# Substitutions in a minibinder against an AbiEi antitoxin domain protein

The starting design is a minibinder of 76 residues that lays two helices against its target, the transcriptional regulator AbiEi antitoxin N-terminal domain-containing protein from Bacillota.

Target sequence, possibly a single domain of the protein: MTKFEEIDKLLEQNDGYLFSKDVEKAGISRTYLASYVKERGLEKVSKGIYISPDTWKDELYILQLRYPKVIFSGETALYLHEMIDREYSQITVTVPPRFNRTRLLSEGIVIRQAQETSYNLGITELQTNFGNTVRVYDVEKTICDLVKLRGKIEVQHYQTAIKSYMRRKDKDLTRLLKYAETLKIRDEIMKYIEVMV

Starting design: GEREAAMASIRIQIHALRKENKVLDKRQAKAKKEIMETGSDKRIKELYEEKAEIQAAKRALQRAYLVLKKALDELS

In silico complex, binder last:
């Protein structure tokens, strides 16, 4: 098997994504990788990450590979959980304390910086539309965050999201209220639940 | 035969969509740079409107790609 055929297999195994670390683990030089990228027409989408010509750039997946501490939140989380019927216009993330936001802001990312307790609460995984696994807040945490921001977004947006949540078969009201207590917004969450029940 | 020909046709279409998206990537990068360099509030507003149009166009290309990718996977 040629070196190019070995890299072809790595690319196929990762659904059209090629990581220079995997090529290096296979004992293939950076010079050989550069030749492969040129010969096969791969696009470099980030440091050490390439995609085949048949593959689309999964912006959420790549962003989280570049910044492992970002967690998808807000409208991005609502979209990933299929709780809204329109696509987000800007990627929304939550970052921990002391995270340097400058680079993400320059990329047009909506950033929410959370205290450690809130940042760590309700993290789960799901697949993007392209099949890549990303870290996102679960539906209950996403609802709590929207309620905390209610004065800064249109009333119809969070009411629509809460209505969508209440219709879910997998909703967990016990978890929702537990999160709401931790975030000190239990009374506010109860107001919306009482109206929608 | 027909399966391989269909897959090749789909790949050609995917490559065309990616080419269009790269043009949009370049326009987006140019708009971002100009927003950081201009002092005009009017120009900044125009550039944010252009960024929104670019993002909508990129999303349309992405949706077309997902249809083609599904078809390609079903043939594989």
């Amino acid at each position: 098997m040629t070196k190019f055929e070995e890299i072809d297999k790595l690319l196929e195994q990762n659904d059209g994504y090629l990581f220079s670390k995997d090529v290096e683990k296979a004992g293939i030089s950076r010079t050989y990788l550069a030749s492969y990228v040129k010969e096969r027409g791969l696009e470099k989408v980030s440091k050490g990450i390439y995609i085949s010509p048949d593959t689309w750039k999964d912006e959420l997946y790549i962003l989280q590979l570049r910044y492992p501490k970002v967690i998808f939140s807000g409208e991005t989380a609502l979209y990933l959980h299929e709780m809204i019927d329109r696509e987000y216009s800007q990627i929304t993330v939550t970052v921990p304390p002391r995270f340097n936001r400058t680079r993400l802001l320059s990329e047009g990312i909506v950033i929410r910086q959370a205290q450690e307790t809130s940042y760590n609460l309700g993290i789960t995984e799901l697949q993007t539309n392209f099949g890549n696994t990303v870290r996102v807040y679960d539906v209950e945490k996403t609802i709590c965050d929207l309620v905390k921001l209610r004065g800064k977004i249109e009333v119809q947006h969070y009411q629509t999201a809460i209505k969508s949540y209440m219709r879910r078969k997998d909703k967990d009201l016990t978890r929702l209220l537990k999160y709401a207590e931790t975030l000190k917004i239990r009374d506010e969450i109860m107001k919306y639940i009482e109206v929608m029940v | 035969g027909e399966r391989e020909a269909a897959m090749a046709s789909i790949r050609i279409q995917i490559h065309a969509l990616r080419k269009e998206n790269k043009v949009l990537d370049k326009r987006q990068a140019k708009a971002k740079k100009e927003i950081m360099e201009t002092g005009s509030d009017k120009r900044i507003k125009e550039l944010y409107e252009e960024k929104a149009e670019i993002q909508a166009a990129k999303r349309a290309l992405q949706r077309a790609y997902l249809v083609l990718k599904k078809a390609l996977d079903e043939l594989s």

Every structure and effect on binding described here comes from a structure prediction model, so each is a plausible guess and not a measurement.

The binder's first helix follows a target loop running from Ser52 to Trp56. Binder Arg11, Ile14 and His15 gather around target Asp54, while binder Leu17, Arg18 and Asn21 meet target Trp56. The second helix also covers Trp56, rests against target Asn129 and Phe130, and forms salt bridges with target Glu59 and Glu87. Each design is made from the running best and compared with it, beginning with this one.

## The Asp54 loop and nearby acidic residues

The first design combines p.Arg11Ser, p.Lys22Tyr and p.Arg59Leu. In the starting binder, Arg11 and Arg59 form salt bridges with target Asp54 and Glu87 respectively, and Lys22 lies against target Glu43. The combination ranks worse and is dropped. The prediction cannot place this binder reliably, so its contacts are unknown. Losing two charge pairs may contribute, but no single substitution can be blamed.

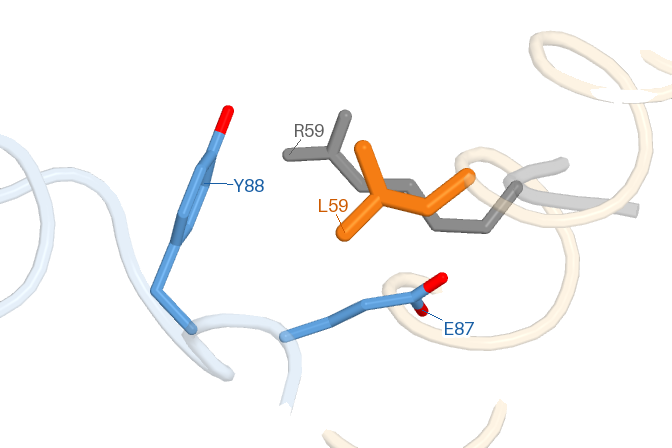
Binder p.Arg59Leu is shown near target Glu87 and Tyr88, with the old side chain in gray, the new one in orange and target residues in blue. In every panel, a dashed line is a polar contact in that particular model; only those that persist from model to model count as bonds in the text.

Made alone, p.Arg11Ile puts a branched hydrocarbon in place of the arginine that leans on target Asp54 and pairs with its charge. This design ranks worse than the start, which stays the running best. Its position on the target is again uncertain, suggesting that the starting interface depends on that salt bridge.

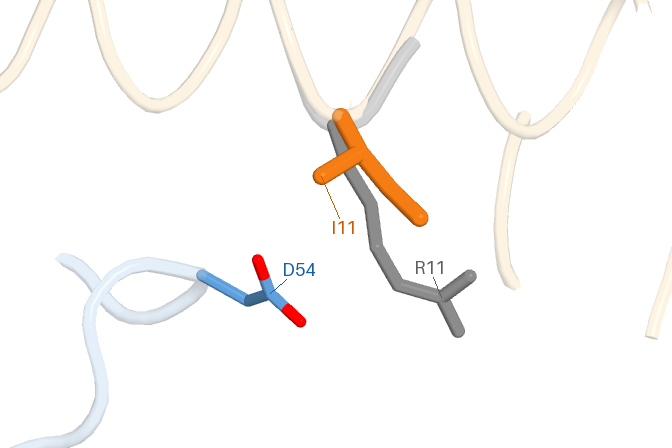
Binder p.Arg11Ile is shown beside target Asp54, with the variant laid onto the earlier design's pose.

The substitution p.Arg18Pro replaces a well-connected residue. Binder Arg18 forms a salt bridge with target Glu43, touches Ile51, Pro53 and Trp56, and hydrogen bonds to the target backbone at Ser52, Pro53 and Thr55. The design ranks about the same and is not kept. The proline touches only target Asp54, which loses its contacts with binder Arg11 and Ile14. Proline also tends to strain a helix, so neither the contacts nor the chemistry explain the tie.

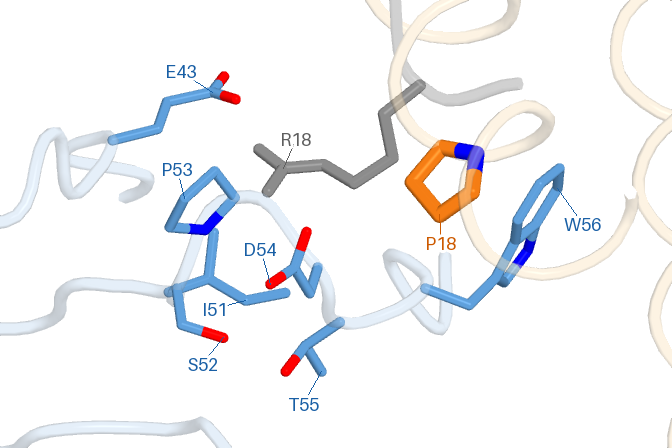
Binder p.Arg18Pro is shown with target Glu43 and the stretch from Ile51 to Trp56.

At the same position, p.Arg18Lys keeps the positive charge but removes the broad guanidinium group of the arginine that reaches target Glu43 and the loop backbone. It ranks better and becomes the running best. Binder Lys18 retains the backbone hydrogen bonds and lies against target Thr55 and Trp56, though without the salt bridge. Binder Tyr65 gains a hydrogen bond to the backbone of target Asp54, while target Glu43 is no longer close to binder Lys22 or the like-charged Asp25. The slimmer lysine may let both helices settle more comfortably around the loop.

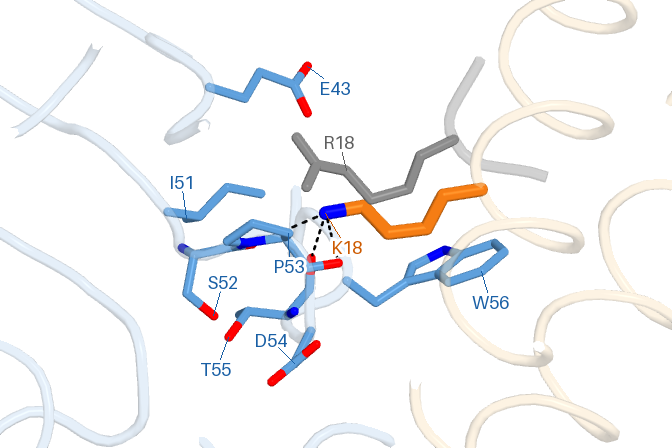
Binder p.Arg18Lys is shown among target Glu43, Ser52, Pro53, Thr55 and Trp56.

The next design brings together p.Ile14Thr, p.Arg59Tyr and p.Tyr65Asn. Binder Ile14 touches target Asp54, and binder Arg59 pairs with target Glu87. Binder Tyr65 rests on target Trp56 and Phe130 while bonding to the Asp54 backbone. The result ranks far worse and is discarded. No dependable arrangement of the complex emerges. Trading an aromatic ring and an isoleucine for small polar groups could remove important nonpolar contact, although the three effects cannot be separated.

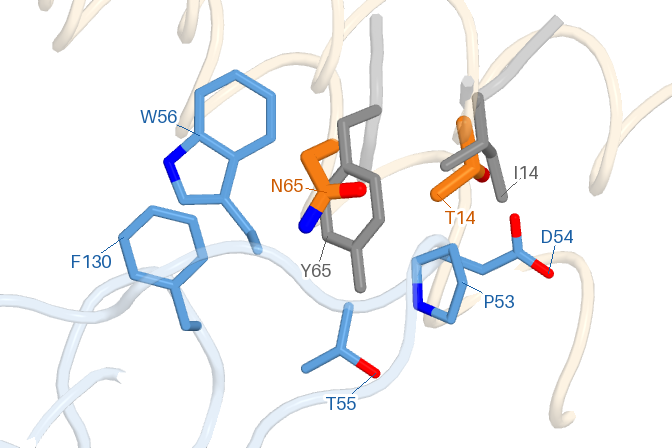
Binder p.Tyr65Asn and p.Ile14Thr are shown with target Pro53 to Trp56 and Phe130.

## The patch around Tyr79, Glu87 and Tyr88

With p.Arg59Phe, an uncharged ring replaces the binder arginine that lies along target Glu87 and forms a salt bridge with it. This design ranks far better, and the running best now carries Lys18 and Phe59. The ring contacts target Tyr79 and Tyr88 as well as Glu87. On the other helix, binder Lys18 gains a salt bridge to target Glu43 and contact with Pro53, and binder Lys22 returns to Glu43. Despite its glutamate, this patch seems to reward a side chain that can cover both tyrosines.

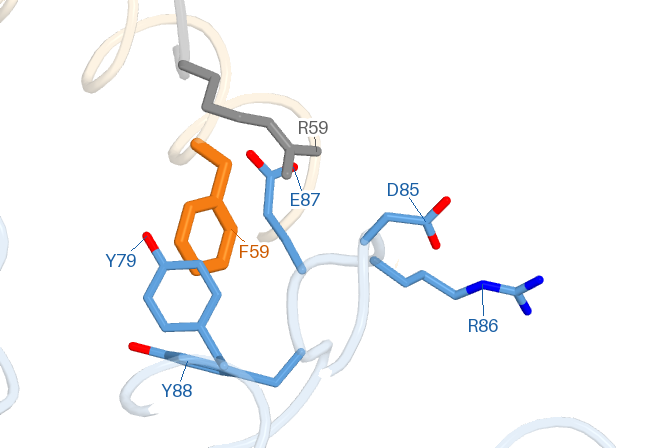
Binder p.Arg59Phe is shown with target Tyr79 and the stretch from Asp85 to Tyr88.

Next, p.Phe59Met exchanges the ring that touches target Tyr79, Glu87 and Tyr88 for a flexible nonpolar chain. Methionine ranks worse, so Phe59 stays. It reaches Tyr79 and Glu87 but misses Tyr88, and binder Gln62 loses a hydrogen bond to target Tyr79. A narrow chain probably covers this surface less fully than a flat ring does.

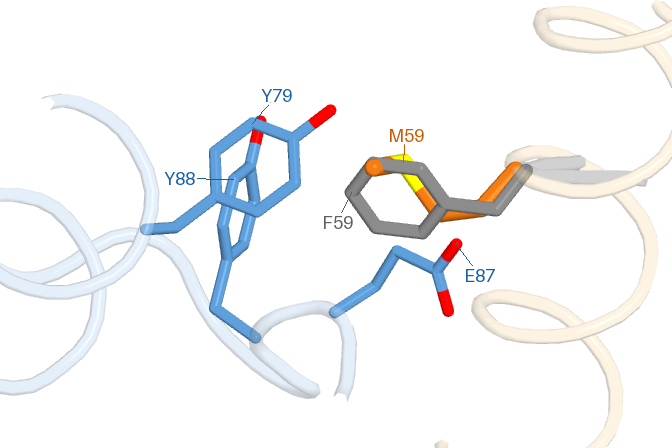
Binder p.Phe59Met is shown against target Tyr79, Glu87 and Tyr88.

In p.Phe59Val, the same ring, spanning the target's glutamate and two tyrosines, gives way to a short, branched side chain. The design ranks far worse and is set aside. Valine touches only Glu87. Binder Lys22 also leaves target Glu43, and binder Asp25 loses both a salt bridge with target Lys57 and its closeness to target Glu59. Across phenylalanine, methionine and valine, the ranking falls as contact with the tyrosines shrinks, which suggests that a nonpolar residue here also needs reach.

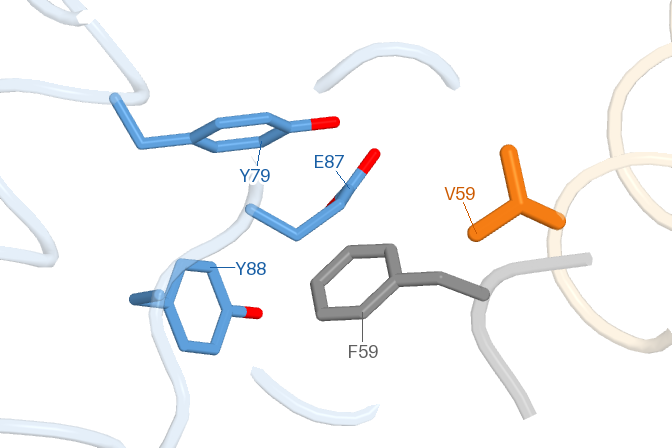
Binder p.Phe59Val is shown with target Tyr79, Glu87 and Tyr88.

## Along the first helix

The substitution p.Lys32Tyr changes a binder lysine that rests on target Glu107 and hydrogen bonds to its backbone. The ranking is essentially unchanged, and so the running best stands. Tyrosine spreads over target Ser106, Glu107 and Gly108 and bonds to the backbone of Leu105, but binder Met36 loses touch with Ser106. The gain and the loss may cancel.

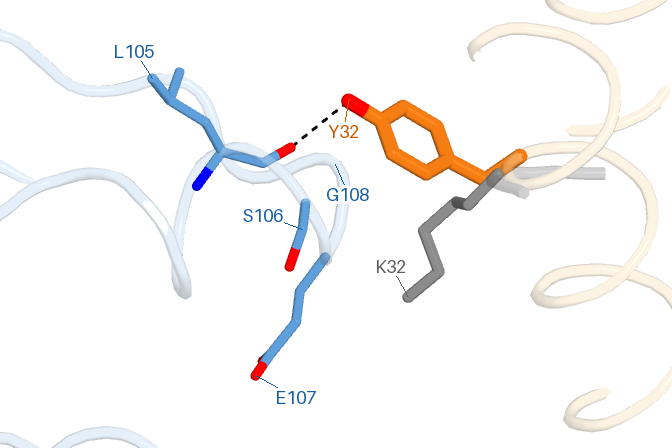
Binder p.Lys32Tyr is shown beside target Leu105, Ser106, Glu107 and Gly108.

Now p.Arg11Ile appears in a binder carrying Lys18 and Phe59, again removing the salt bridge to target Asp54. It ranks level with the running best and is not carried forward. The isoleucine only grazes Asp54. The same substitution ranks worse in the starting design, so the contacts acquired since then probably make the interface less reliant on this charge pair. A substitution's effect can depend on the sequence around it.

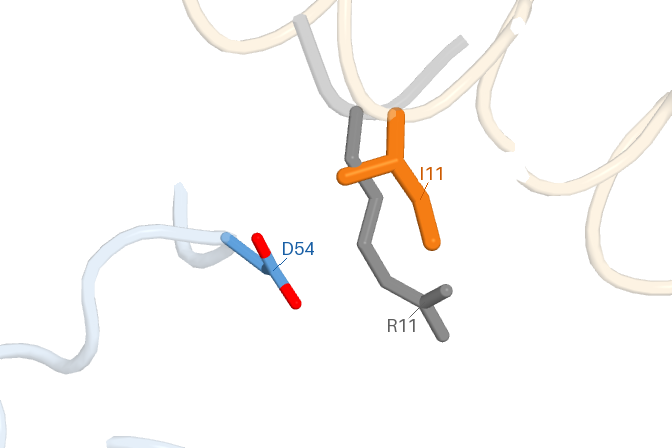
Binder p.Arg11Ile is shown next to target Asp54.

Binder Lys22, which at this stage touches target Glu43 and forms a salt bridge with it, is the site of p.Lys22Arg. The two designs rank about equally, and lysine is retained. Arginine makes the same contacts, while binder Met36 slips off target Ser106. Either positive side chain appears able to serve the glutamate.

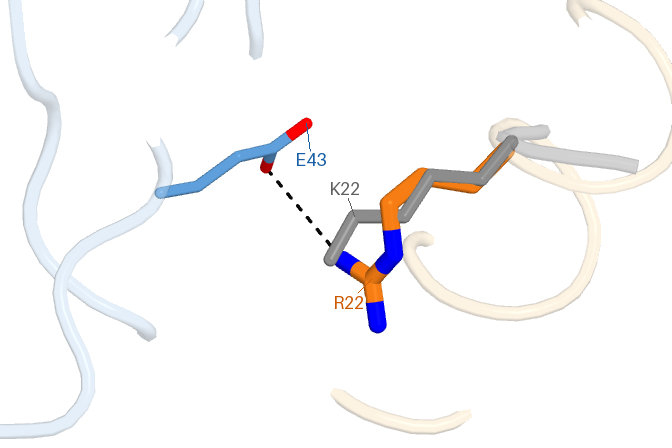
Binder p.Lys22Arg is shown facing target Glu43.

## The second helix and the edge near Ser106

The substitution p.Gln62Asp puts a shorter, acidic residue where binder Gln62 hydrogen bonds to target Tyr79 and touches Phe130. It ranks much the same, leaving Gln62 in place. Aspartate keeps the Phe130 contact and bonds to target Trp56 instead. Binder Ile14 and Lys18 lose their packing against target Asp54 and Thr55 respectively, and binder Lys22 loses its salt bridge. The new hydrogen bond may offset these losses.

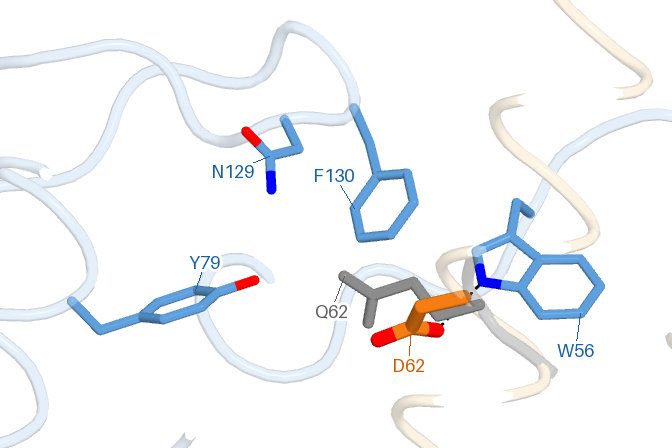
Binder p.Gln62Asp is shown among target Trp56, Tyr79, Asn129 and Phe130.

With p.Ala52Ser, a hydroxyl is added to a binder alanine that just brushes target Ser89. The ranking holds steady, and the substitution is not adopted. Serine makes equally faint contact, and binder Met36 parts from target Ser106. This position is probably too peripheral for so small a change to matter.

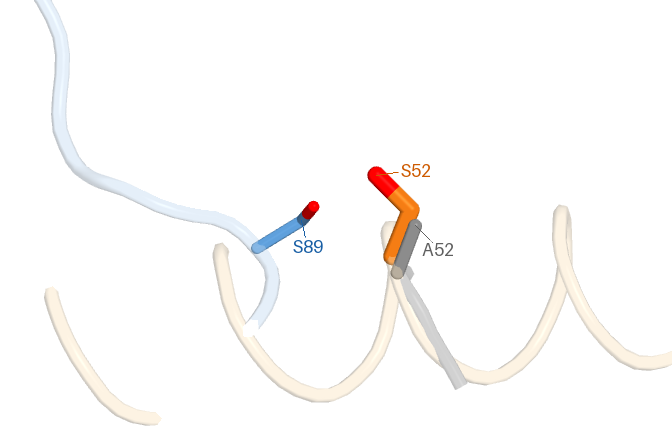
Binder p.Ala52Ser is shown near target Ser89.

Another design joins p.Lys32Tyr, p.Met36Leu and p.Lys51Val. Beforehand, binder Lys32 engages target Glu107, binder Met36 rests on target Ser106, and binder Lys51 skims target Gln90 and Gly108. Together they rank better, and all three enter the running best. Tyr32 covers target Glu107 and Gly108, Leu36 holds target Ser106, and Val51 lightly meets target Ser89. Since Tyr32 alone makes no clear difference, at least one companion seems to matter. Leucine may preserve a contact that methionine loses beside the tyrosine, but no design isolates that effect.

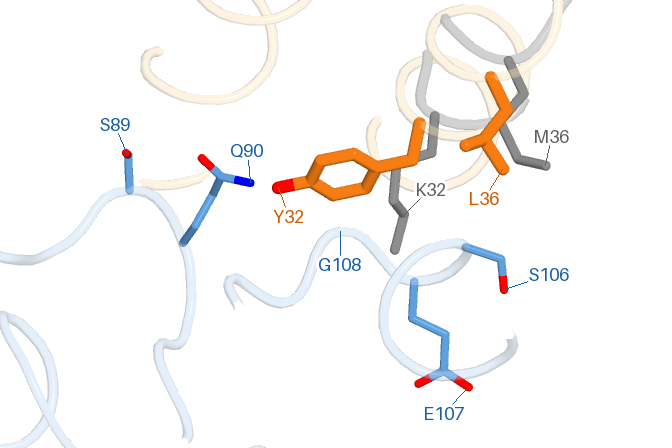
Binder p.Lys32Tyr and p.Met36Leu are shown with target Ser89, Gln90, Ser106, Glu107 and Gly108.

The substitution p.Lys58Arg alters the binder lysine that forms a salt bridge with target Glu59. It ranks neither clearly better nor worse, so Lys58 remains. Arginine keeps the bridge, and binder Gln62 gains contact with target Trp56. The charge likely matters more here than the shape of the group carrying it.

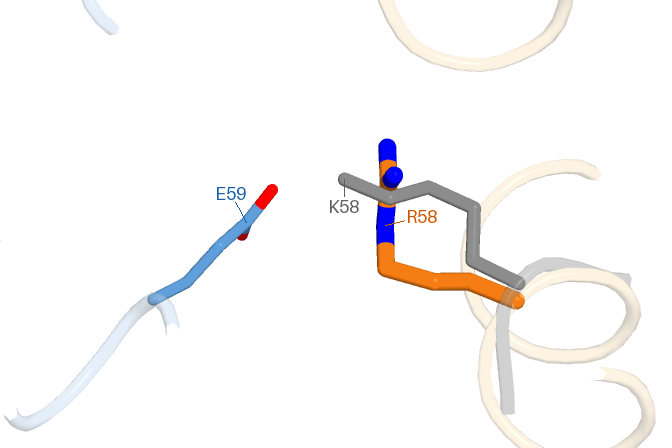
Binder p.Lys58Arg is shown opposite target Glu59.

## What the target wants from a binder

The overall best design carries p.Arg18Lys, p.Lys32Tyr, p.Met36Leu, p.Lys51Val and p.Arg59Phe. It ranks far better than the start, and its interface is predicted with confidence.

Its sequence is: GEREAAMASIRIQIHALKKENKVLDKRQAKAYKEILETGSDKRIKELYEEVAEIQAAKFALQRAYLVLKKALDELS

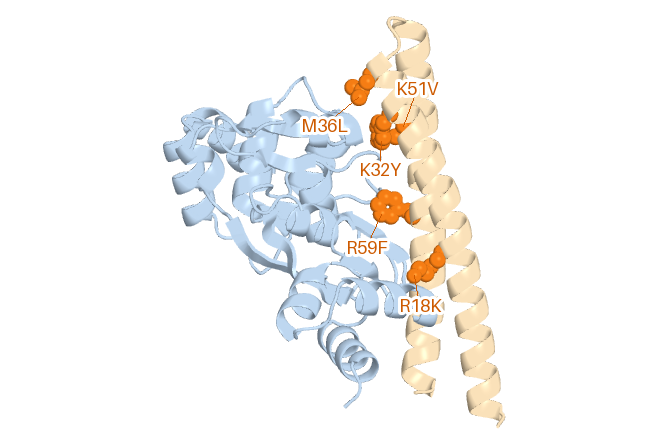
The whole final complex is shown with the target in pale blue, the binder in pale orange and the side chains that differ from the start as orange spheres.

The predictions most clearly favor phenylalanine at binder position 59, spanning target Tyr79, Glu87 and Tyr88, and lysine at position 18, bonding to the target's loop backbone near Glu43. In the best design, binder Leu17, Leu61, Tyr65 and Leu66 provide nonpolar cover for target Trp56 and Phe130, though none is tested alone. At the edge, binder Tyr32, Leu36 and Val51 are favored as a set.

Positive side chains complement the target's acidic residues. Lysine and arginine fare alike at binder positions 22 and 58, while Arg11 appears to matter mainly when the rest of the interface is less well supported. The predictions argue against methionine and especially valine in place of Phe59, and against changing Ile14, Tyr65 and position 59 together to threonine, asparagine and tyrosine. Above all, they favor aromatic cover of the target's two tyrosines, even at the cost of a salt bridge.